The binder, a nanobody, covered a patch of the eukaryotic dynein light chain roadblock where a loop lies beside a helical surface, mixing polar and hydrophobic side chains. All structures and binding effects described here were inferred by computation, and none was observed experimentally.

Target sequence: MAEVEETLKRIQSHKGVIGTMVVNAEGIPIRTTLDNSTTVQYAAVLHQLTVKAKSTVRDIDPQNDLTFLRIRSKKHEIMVAPDKEYLLIAIQNPCE

Starting nanobody: QVQLVESGGGLVQAGGSLRLSCAASGSNVSNYSFGWYRQAPGKQRDFLAVIGSRGSTFYADSVKGRFTISRDNAKNTAYLQMNSLKVEDTAVYYCAAYSVGGELPTYWGQGTQVTVSS

Predicted starting complex, target first:
Amino acid sequence: MAEVEETLKRIQSHKGVIGTMVVNAEGIPIRTTLDNSTTVQYAAVLHQLTVKAKSTVRDIDPQNDLTFLRIRSKKHEIMVAPDKEYLLIAIQNPCE
Amino acid sequence: QVQLVESGGGLVQAGGSLRLSCAASGSNVSNYSFGWYRQAPGKQRDFLAVIGSRGSTFYADSVKGRFTISRDNAKNTAYLQMNSLKVEDTAVYYCAAYSVGGELPTYWGQGTQVTVSS
């Protein structure tokens, strides 16, 4: 609860945040600041990647859990924060 | 291993309504998410709507308020109710299924033609 709210607060206060979305356990977006076509595309691939990342963390150490995933690319940085059944996703400029 | 069969397409006058069905068969299809897409001649395939296994929905802005996605898990069938149809809605409509745990469409139906006349 408090960790989720603090994560959202940090994301919302970060300069260079281009967009945010919330994705449910089914991989369906429920909140977005981006256009809906872009949102569905990002939600689909990021949910799939996060499921694999969660399993990878558990395969290495079964008593561990993924709490945060950061993907930095040439044009963007994508931050994914799992929160219970939801994914909180932010896209931002990498050097802003 | 999953098959999707669309039905319900056809010719309809502008302002009319049409309901598309997508019958899914195969193992464990009740856990899949289903989506509807369309492709007009010479255009890219456009996302319309998606429904999760627990019934949550998400729509393209272009069809919000006119189209409604739903599903019947007992029949493994997804539906697209299309109201207030416009000539611009003329396209081949495709059902898609997303694999369990995945968000990319894994299976596609053959498509059903919807033609909206003025």

Residues are numbered sequentially along each chain rather than by an antibody scheme. Mutations were always in the nanobody, and each round was built on and compared with the running best, initially the starting design.

## Round 1: S53F and F58L

In CDR2, Ser53 made a backbone hydrogen bond to target Glu26, while Phe58 lay against target Pro29, Asn36, Thr39 and Val40. With S53F and F58L, predicted binding was essentially unchanged, and the starting design was kept. Phe53 added packing against Glu26, but Leu58 no longer reached Thr39, and binder Asp61 lost its hydrogen bond to Asn36. These and other small shifts may have cancelled out.

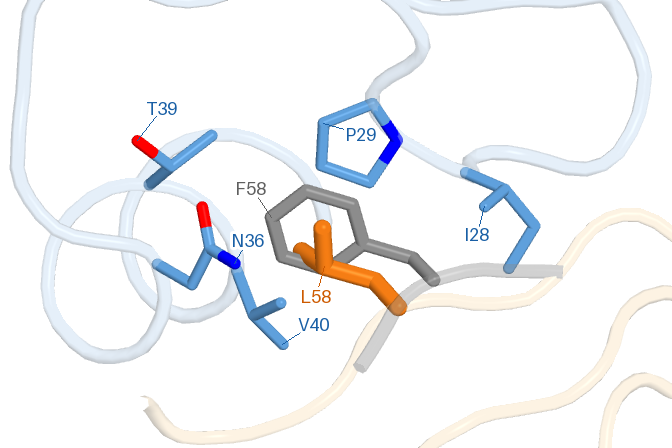
F58L near target Pro29, Asn36, Thr39 and Val40, with the old side chain gray, the new one orange and target residues blue. The close-ups each come from a single predicted structure, whose polar contacts are dashed; some don't hold up in repeat predictions, and the text doesn't count them.

## Round 2: V50G and E103L

V50G removed a CDR2 side chain resting on target Ile28, and E103L replaced a CDR3 glutamate that grazed target Gln48. The calculation strongly disfavored the pair, and the nanobody could not be placed reliably. Losing the hydrophobic cover over Ile28 was one possible cause.

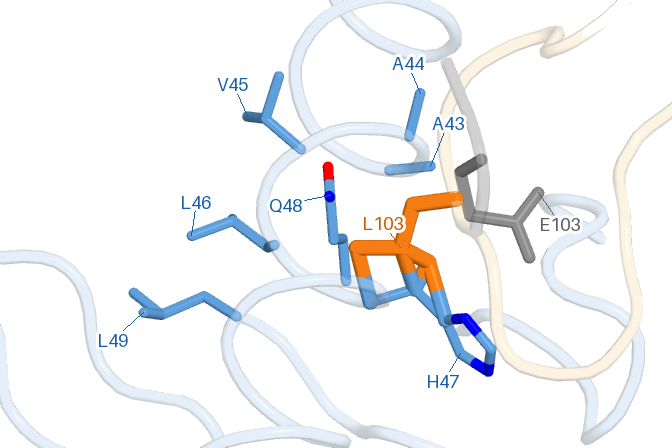
E103L beside the target stretch from Ala43 to Leu49.

## Round 3: S56Q and E103Q

Ser56 in CDR2 hydrogen-bonded to target Asn24 and Glu26, whereas Glu103 only brushed Gln48. Changing both to glutamine was expected to hurt badly, and no dependable complex emerged. Glutamine can form hydrogen bonds too, but it may have been too long for the serine's site.

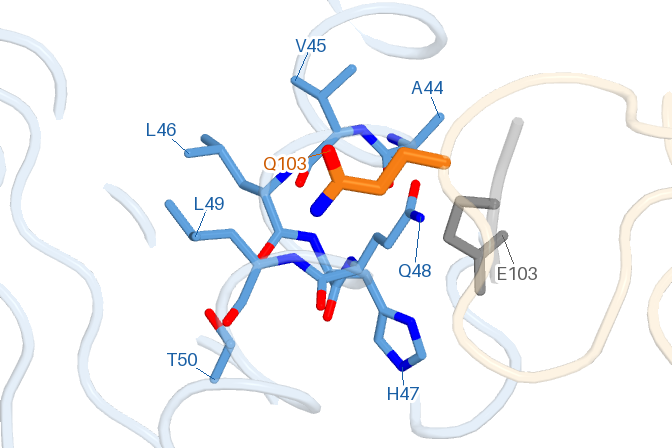
E103Q near target His47 and Gln48, with the variant overlaid on the earlier pose.

## Round 4: V50P

V50P alone replaced the valine touching target Ile28. Predicted affinity was far lower, and the binding mode became uncertain. Proline lacks a backbone NH and fits poorly in strands, so it may have distorted the base of CDR2 as well as disturbing the contact.

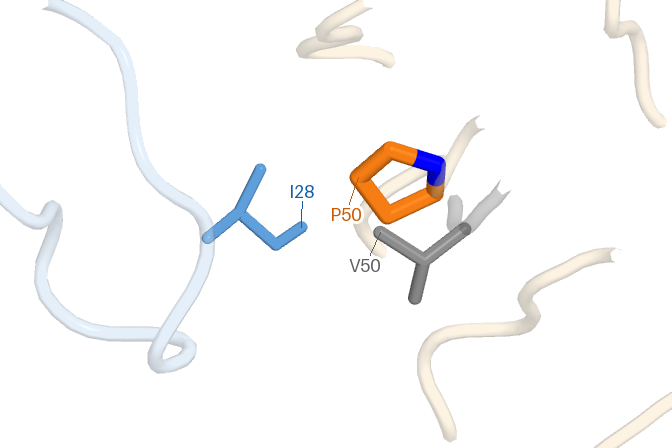
V50P next to target Ile28.

## Round 5: S53Y

S53Y put an aromatic ring on the position whose backbone bonded to target Glu26. Predicted binding improved, and this became the running best. Tyr53 kept the bond and also packed against Glu26, probably covering the nonpolar part of that residue. Phe53 had made similar contacts in round 1, where F58L may have masked a benefit.

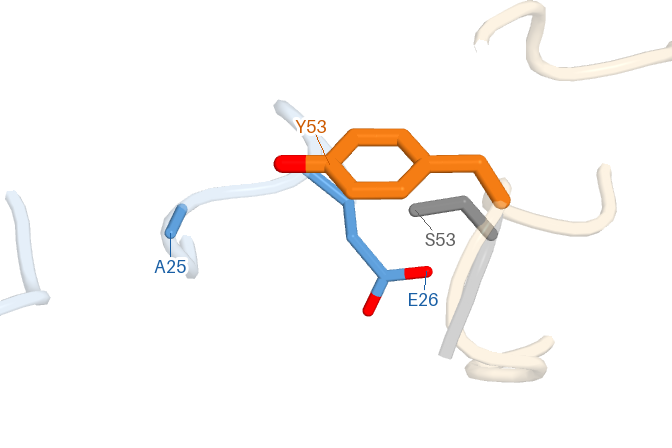
S53Y beside target Ala25 and Glu26.

## Round 6: G52V and F58S

Gly52 in CDR2 sat at the edge of contact with target Glu26 and Ile28, and Phe58 spanned target Pro29, Asn36, Thr39 and Val40. G52V with F58S greatly reduced predicted binding and left no trustworthy model of the complex. Crowding at 52 and removal of the ring at 58 were both plausible causes.

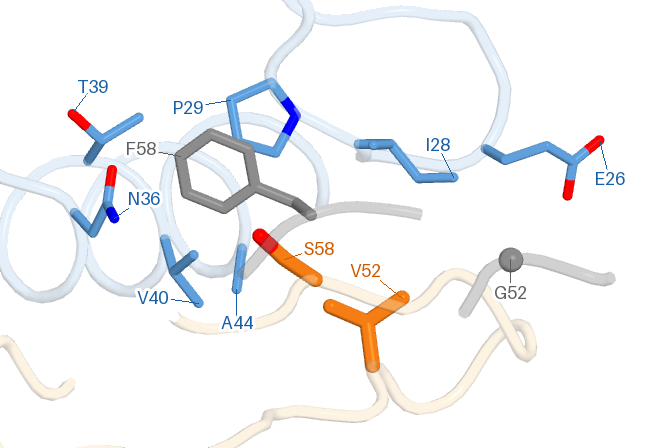
G52V and F58S with target Glu26, Ile28, Pro29, Asn36, Thr39 and Val40.

## Round 7: G101A and G102P

In CDR3, Gly101 skimmed target Gln48 and Val51, and the backbone of Gly102 bonded to Gln48. G101A with G102P was strongly favored by the calculation, and both were carried forward.

The backbone bond to Gln48 now came from Ala101, while Pro102 nestled against target Gln48 and Lys52. Binder Val100 gained packing with target Glu26 and His47, and Tyr53 bonded to the backbone of target Ala25. Replacing flexible glycines probably helped hold the loop in a shape that suited the helix.

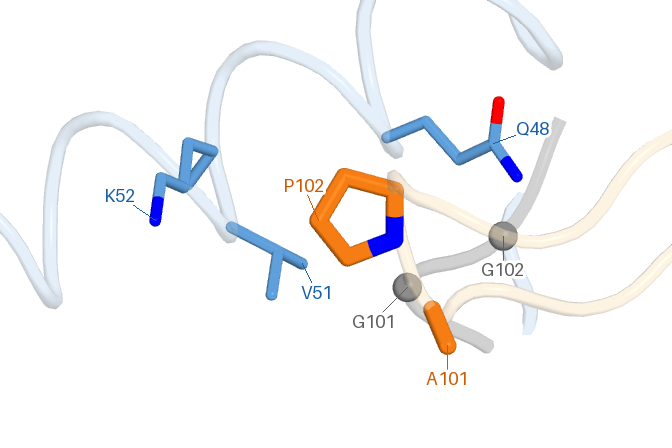
G101A and G102P facing target Gln48, Val51 and Lys52.

## Round 8: R54K and A101G

Arg54 in CDR2 leaned on target Glu26 and bonded to it through the backbone, and Ala101 had its backbone bond to target Gln48. Predicted affinity was lower with R54K and A101G. Lys54 preserved the arginine's charge and contacts, but Gly101 lost the Gln48 bond, making a looser CDR3 the likelier explanation.

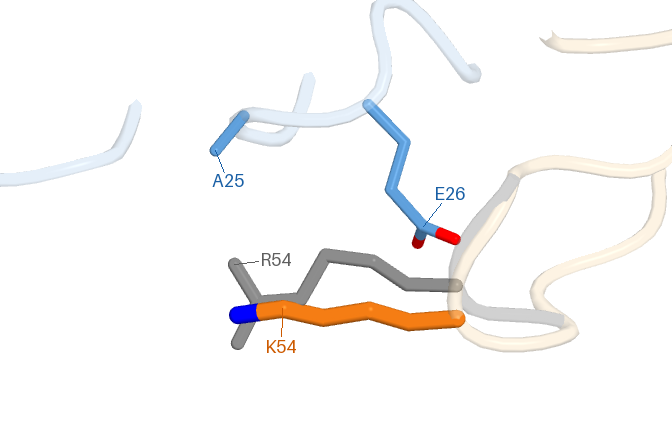
R54K near target Ala25 and Glu26.

## Round 9: Y98T and P102S

Tyr98 in CDR3 had only marginal contact with target Glu26, while Pro102 sat against target Gln48 and Lys52. Y98T and P102S left predicted binding about the same, so the running best stood. Each new residue merely grazed Gln48. Either the proline's packing was dispensable or the change at 98 compensated for its loss.

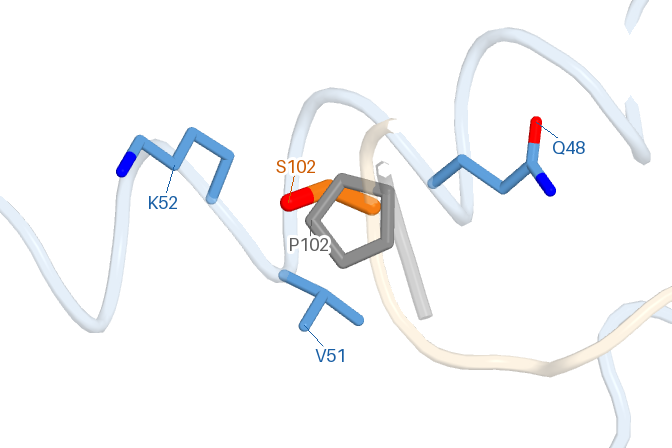
P102S near target Gln48, Val51 and Lys52.

## Round 10: A101G and P102A

This round changed both Ala101, bonded to target Gln48, and Pro102, which touched Gln48 and Lys52. The calculation heavily disfavored A101G with P102A. The bond from 101 disappeared, and Ala102 reached Gln48 but not Lys52. As in round 8, added flexibility may have cost the loop its fit.

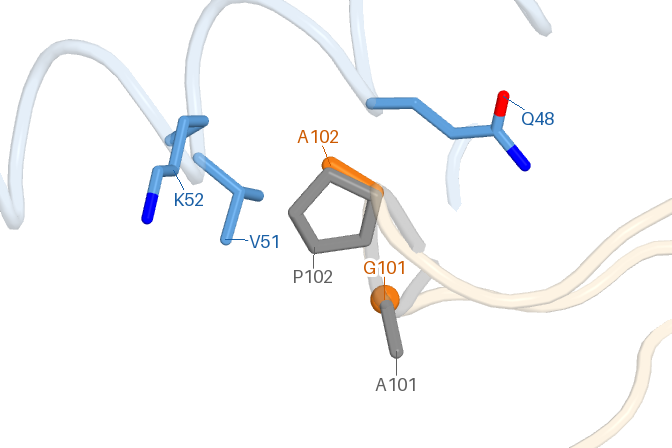
A101G and P102A opposite target Gln48, Val51 and Lys52.

## Round 11: S33N and Y98A

Ser33 in CDR1 lightly touched target Glu26 and Ile28, and Tyr98 was similarly peripheral to Glu26. S33N with Y98A gave higher predicted affinity and became the running best. Asn33 hydrogen-bonded to the Glu26 backbone, Ala98 had no persistent target contact, and Tyr53 lost its bond to target Ala25. The amide's longer reach may have helped, though removing the bulky tyrosine could also have contributed.

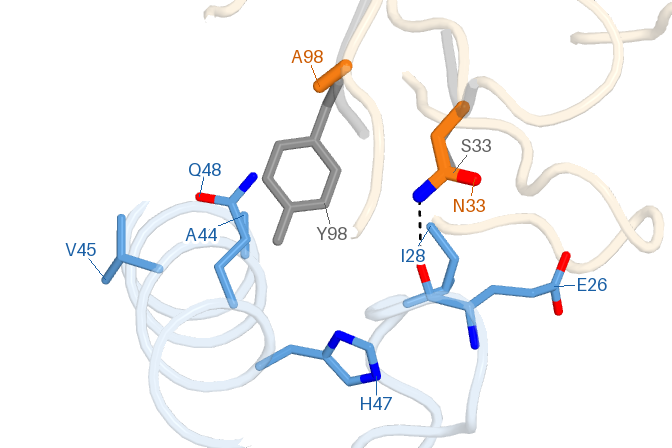
S33N and Y98A with target Glu26, Ile28, His47 and Gln48.

## Round 12: V50Y and F58Y

V50Y enlarged the residue on target Ile28, and F58Y added a hydroxyl to the ring lying across target Pro29, Asn36, Thr39 and Val40. Predicted binding fell sharply, with no well-defined placement of the nanobody. Tyrosine may have been too large at 50, or the hydroxyl poorly accommodated at 58.

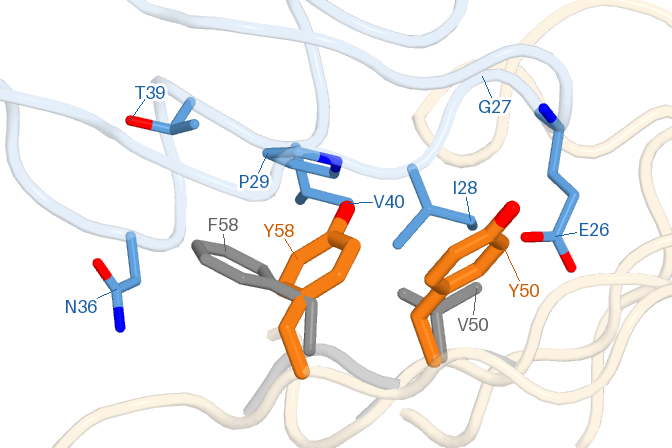
V50Y and F58Y near target Ile28, Pro29 and Val40, superimposed on the earlier pose.

## Round 13: S56Y and V100W

By now Ser56 touched target Ile28 as well as bonding to Asn24 and Glu26, and Val100 in CDR3 contacted target Glu26 and His47. S56Y with V100W was expected to hurt substantially. Tyr56 lay against target Ile28 and Ile30 without the serine's hydrogen bonds, and Trp100 scarcely reached His47. The Ala101 bond to Gln48 and the Pro102 contact with Lys52 also vanished, suggesting that the added bulk displaced CDR3.

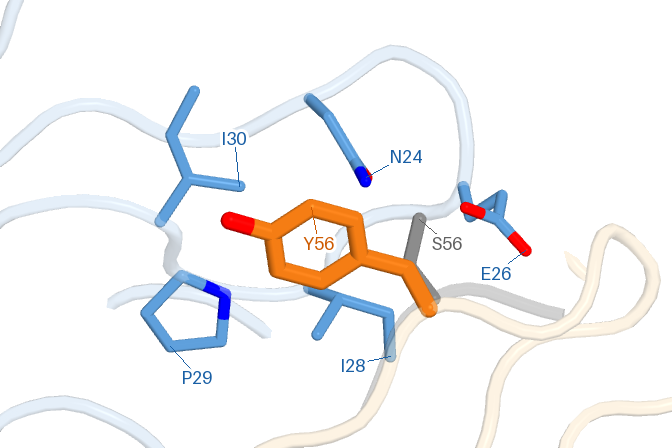
S56Y among target Asn24, Glu26, Ile28 and Ile30.

## Round 14: V50I and S56F

V50I lengthened the side chain on target Ile28, and S56F replaced the serine bonded to target Asn24 and Glu26. Predicted binding was reduced. Ile50 kept Ile28 and also reached target Val40, while Phe56 only rested against Glu26. The extra hydrophobic contact apparently did not make up for the missing hydrogen bonds.

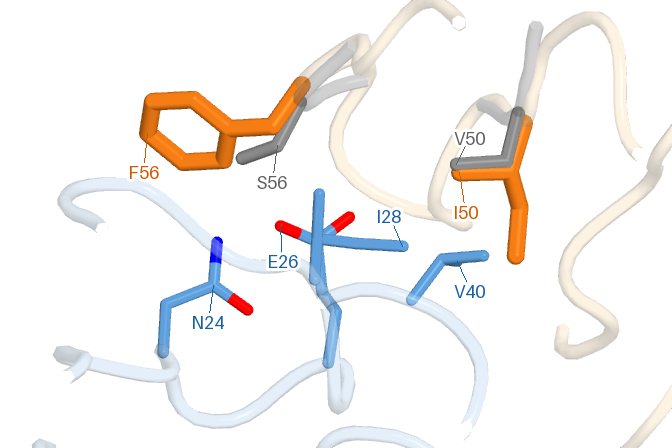
V50I and S56F with target Asn24, Glu26, Ile28 and Val40.

## Round 15: Y53S and P102A

Y53S removed the ring covering target Glu26, and P102A replaced the proline against target Gln48 and Lys52. The calculation disfavored this combination. Ser53 retained only its backbone bond, Ala102 just brushed Gln48, and binder Ser56 lost its backbone bond to Glu26. The decline fitted round 5 in reverse, although P102A may have shared the responsibility.

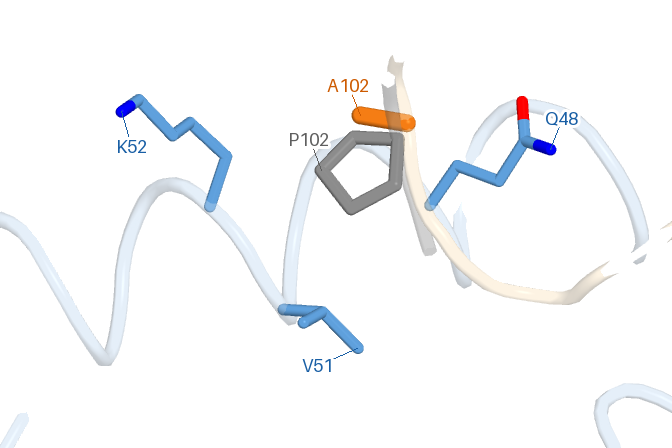
P102A beside target Gln48, Val51 and Lys52.

## Round 16: R54G and T57D

Arg54 packed against target Glu26 and made a backbone bond to it, while Thr57 in CDR2 had slight contact with target Ile28. With R54G and T57D, predicted affinity was much lower and the docking was unreliable. Removing a positive charge and adding a negative one near Glu26 was probably unfavorable, and glycine may also have loosened the turn.

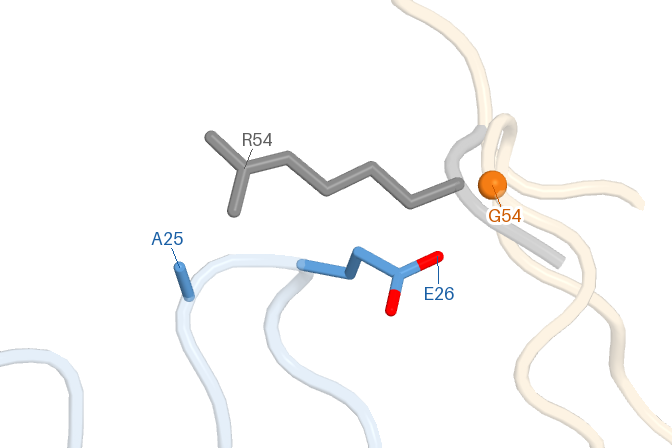
R54G near target Ala25 and Glu26, modelled on the earlier pose.

## Round 17: S56L and F58I

S56L replaced the hydrogen-bonding partner of target Asn24 and Glu26, and F58I replaced the ring spanning target Pro29 to Val40. The pair was expected to hurt severely, and no convincing binding mode was found. Leucine offers no side-chain hydrogen bond, and isoleucine lacks a broad flat face, so both sites may have suffered.

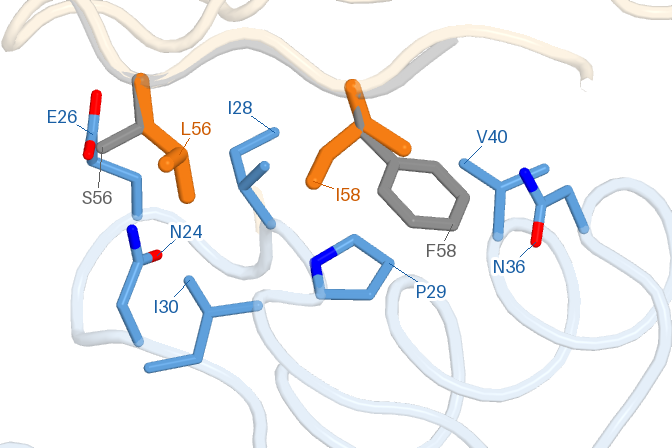
S56L and F58I near target Asn24, Glu26, Pro29 and Val40, overlaid on the earlier pose.

## Round 18: G52H and G55L

In CDR2, Gly52 lay just within reach of target Glu26 and Ile28, and the Gly55 backbone bonded to Glu26. G52H with G55L was strongly disfavored by the calculation, which could not settle on a complex. Glycine permits close approaches and unusual backbone angles, and this turn may have needed both.

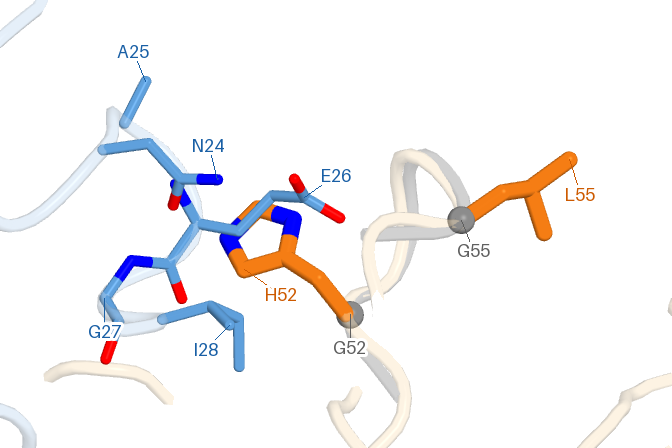
G52H and G55L along target Asn24 to Ile28, superimposed on the earlier pose.

## Round 19: G52A

G52A added just a methyl group to the glycine bordering target Glu26 and Ile28. Predicted binding was greatly reduced, and the nanobody's position became uncertain. Together with rounds 6 and 18, this suggested that the space or backbone shape at 52 allowed no side chain, despite the glycine's sparse contacts.

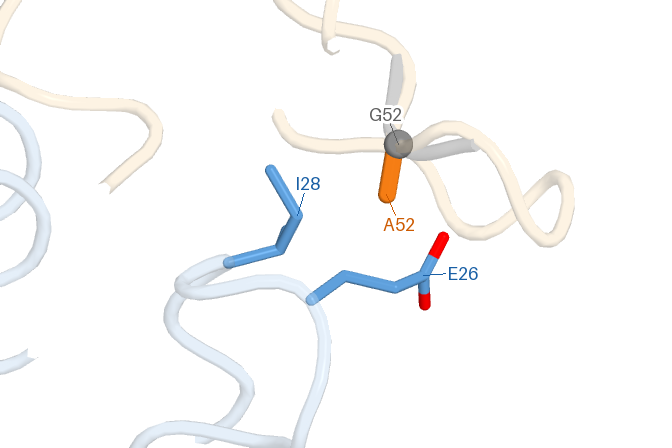
G52A beside target Glu26 and Ile28, placed on the earlier pose.

## The final design and what the predictions favor

The overall best was the round 11 design, carrying S33N, S53Y, Y98A, G101A and G102P. Its interface was modelled with confidence, and its predicted binding was far better than that of the start.

Final nanobody: QVQLVESGGGLVQAGGSLRLSCAASGSNVSNYNFGWYRQAPGKQRDFLAVIGYRGSTFYADSVKGRFTISRDNAKNTAYLQMNSLKVEDTAVYYCAAASVAPELPTYWGQGTQVTVSS

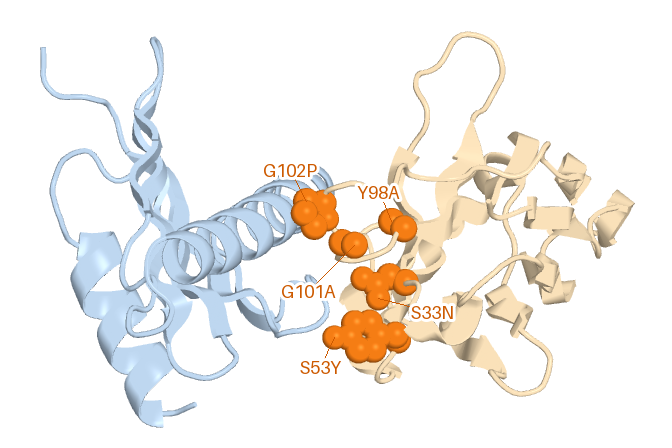
The final complex, with the target pale blue, the binder pale orange and the changed side chains as orange spheres.

Around target Glu26, the predictions favored backbone hydrogen bonds from binder positions 53 to 56, with an aromatic tyrosine at 53, a long basic residue at 54 and a small hydrogen-bonding serine at 56. Asn33 added a bond to the same target residue. Gly52 was best left alone, and probably Gly55 too.

The hydrophobic side of the site suited a compact aliphatic residue at binder position 50, against target Ile28, and phenylalanine at 58, across target Pro29, Asn36, Thr39 and Val40. Binder Phe47, Tyr59 and Asp61 supported this edge but were never varied. Against target His47, Gln48 and Lys52, the calculation preferred a compact, restrained CDR3 of Val100, Ala101 and Pro102, with proline the less clearly required of the last two.

The clearest changes to avoid were a side chain at 52 and proline at 50. Paired mutations also argued against larger residues at 56, glycine at 101, tryptophan at 100 and a more acidic CDR2.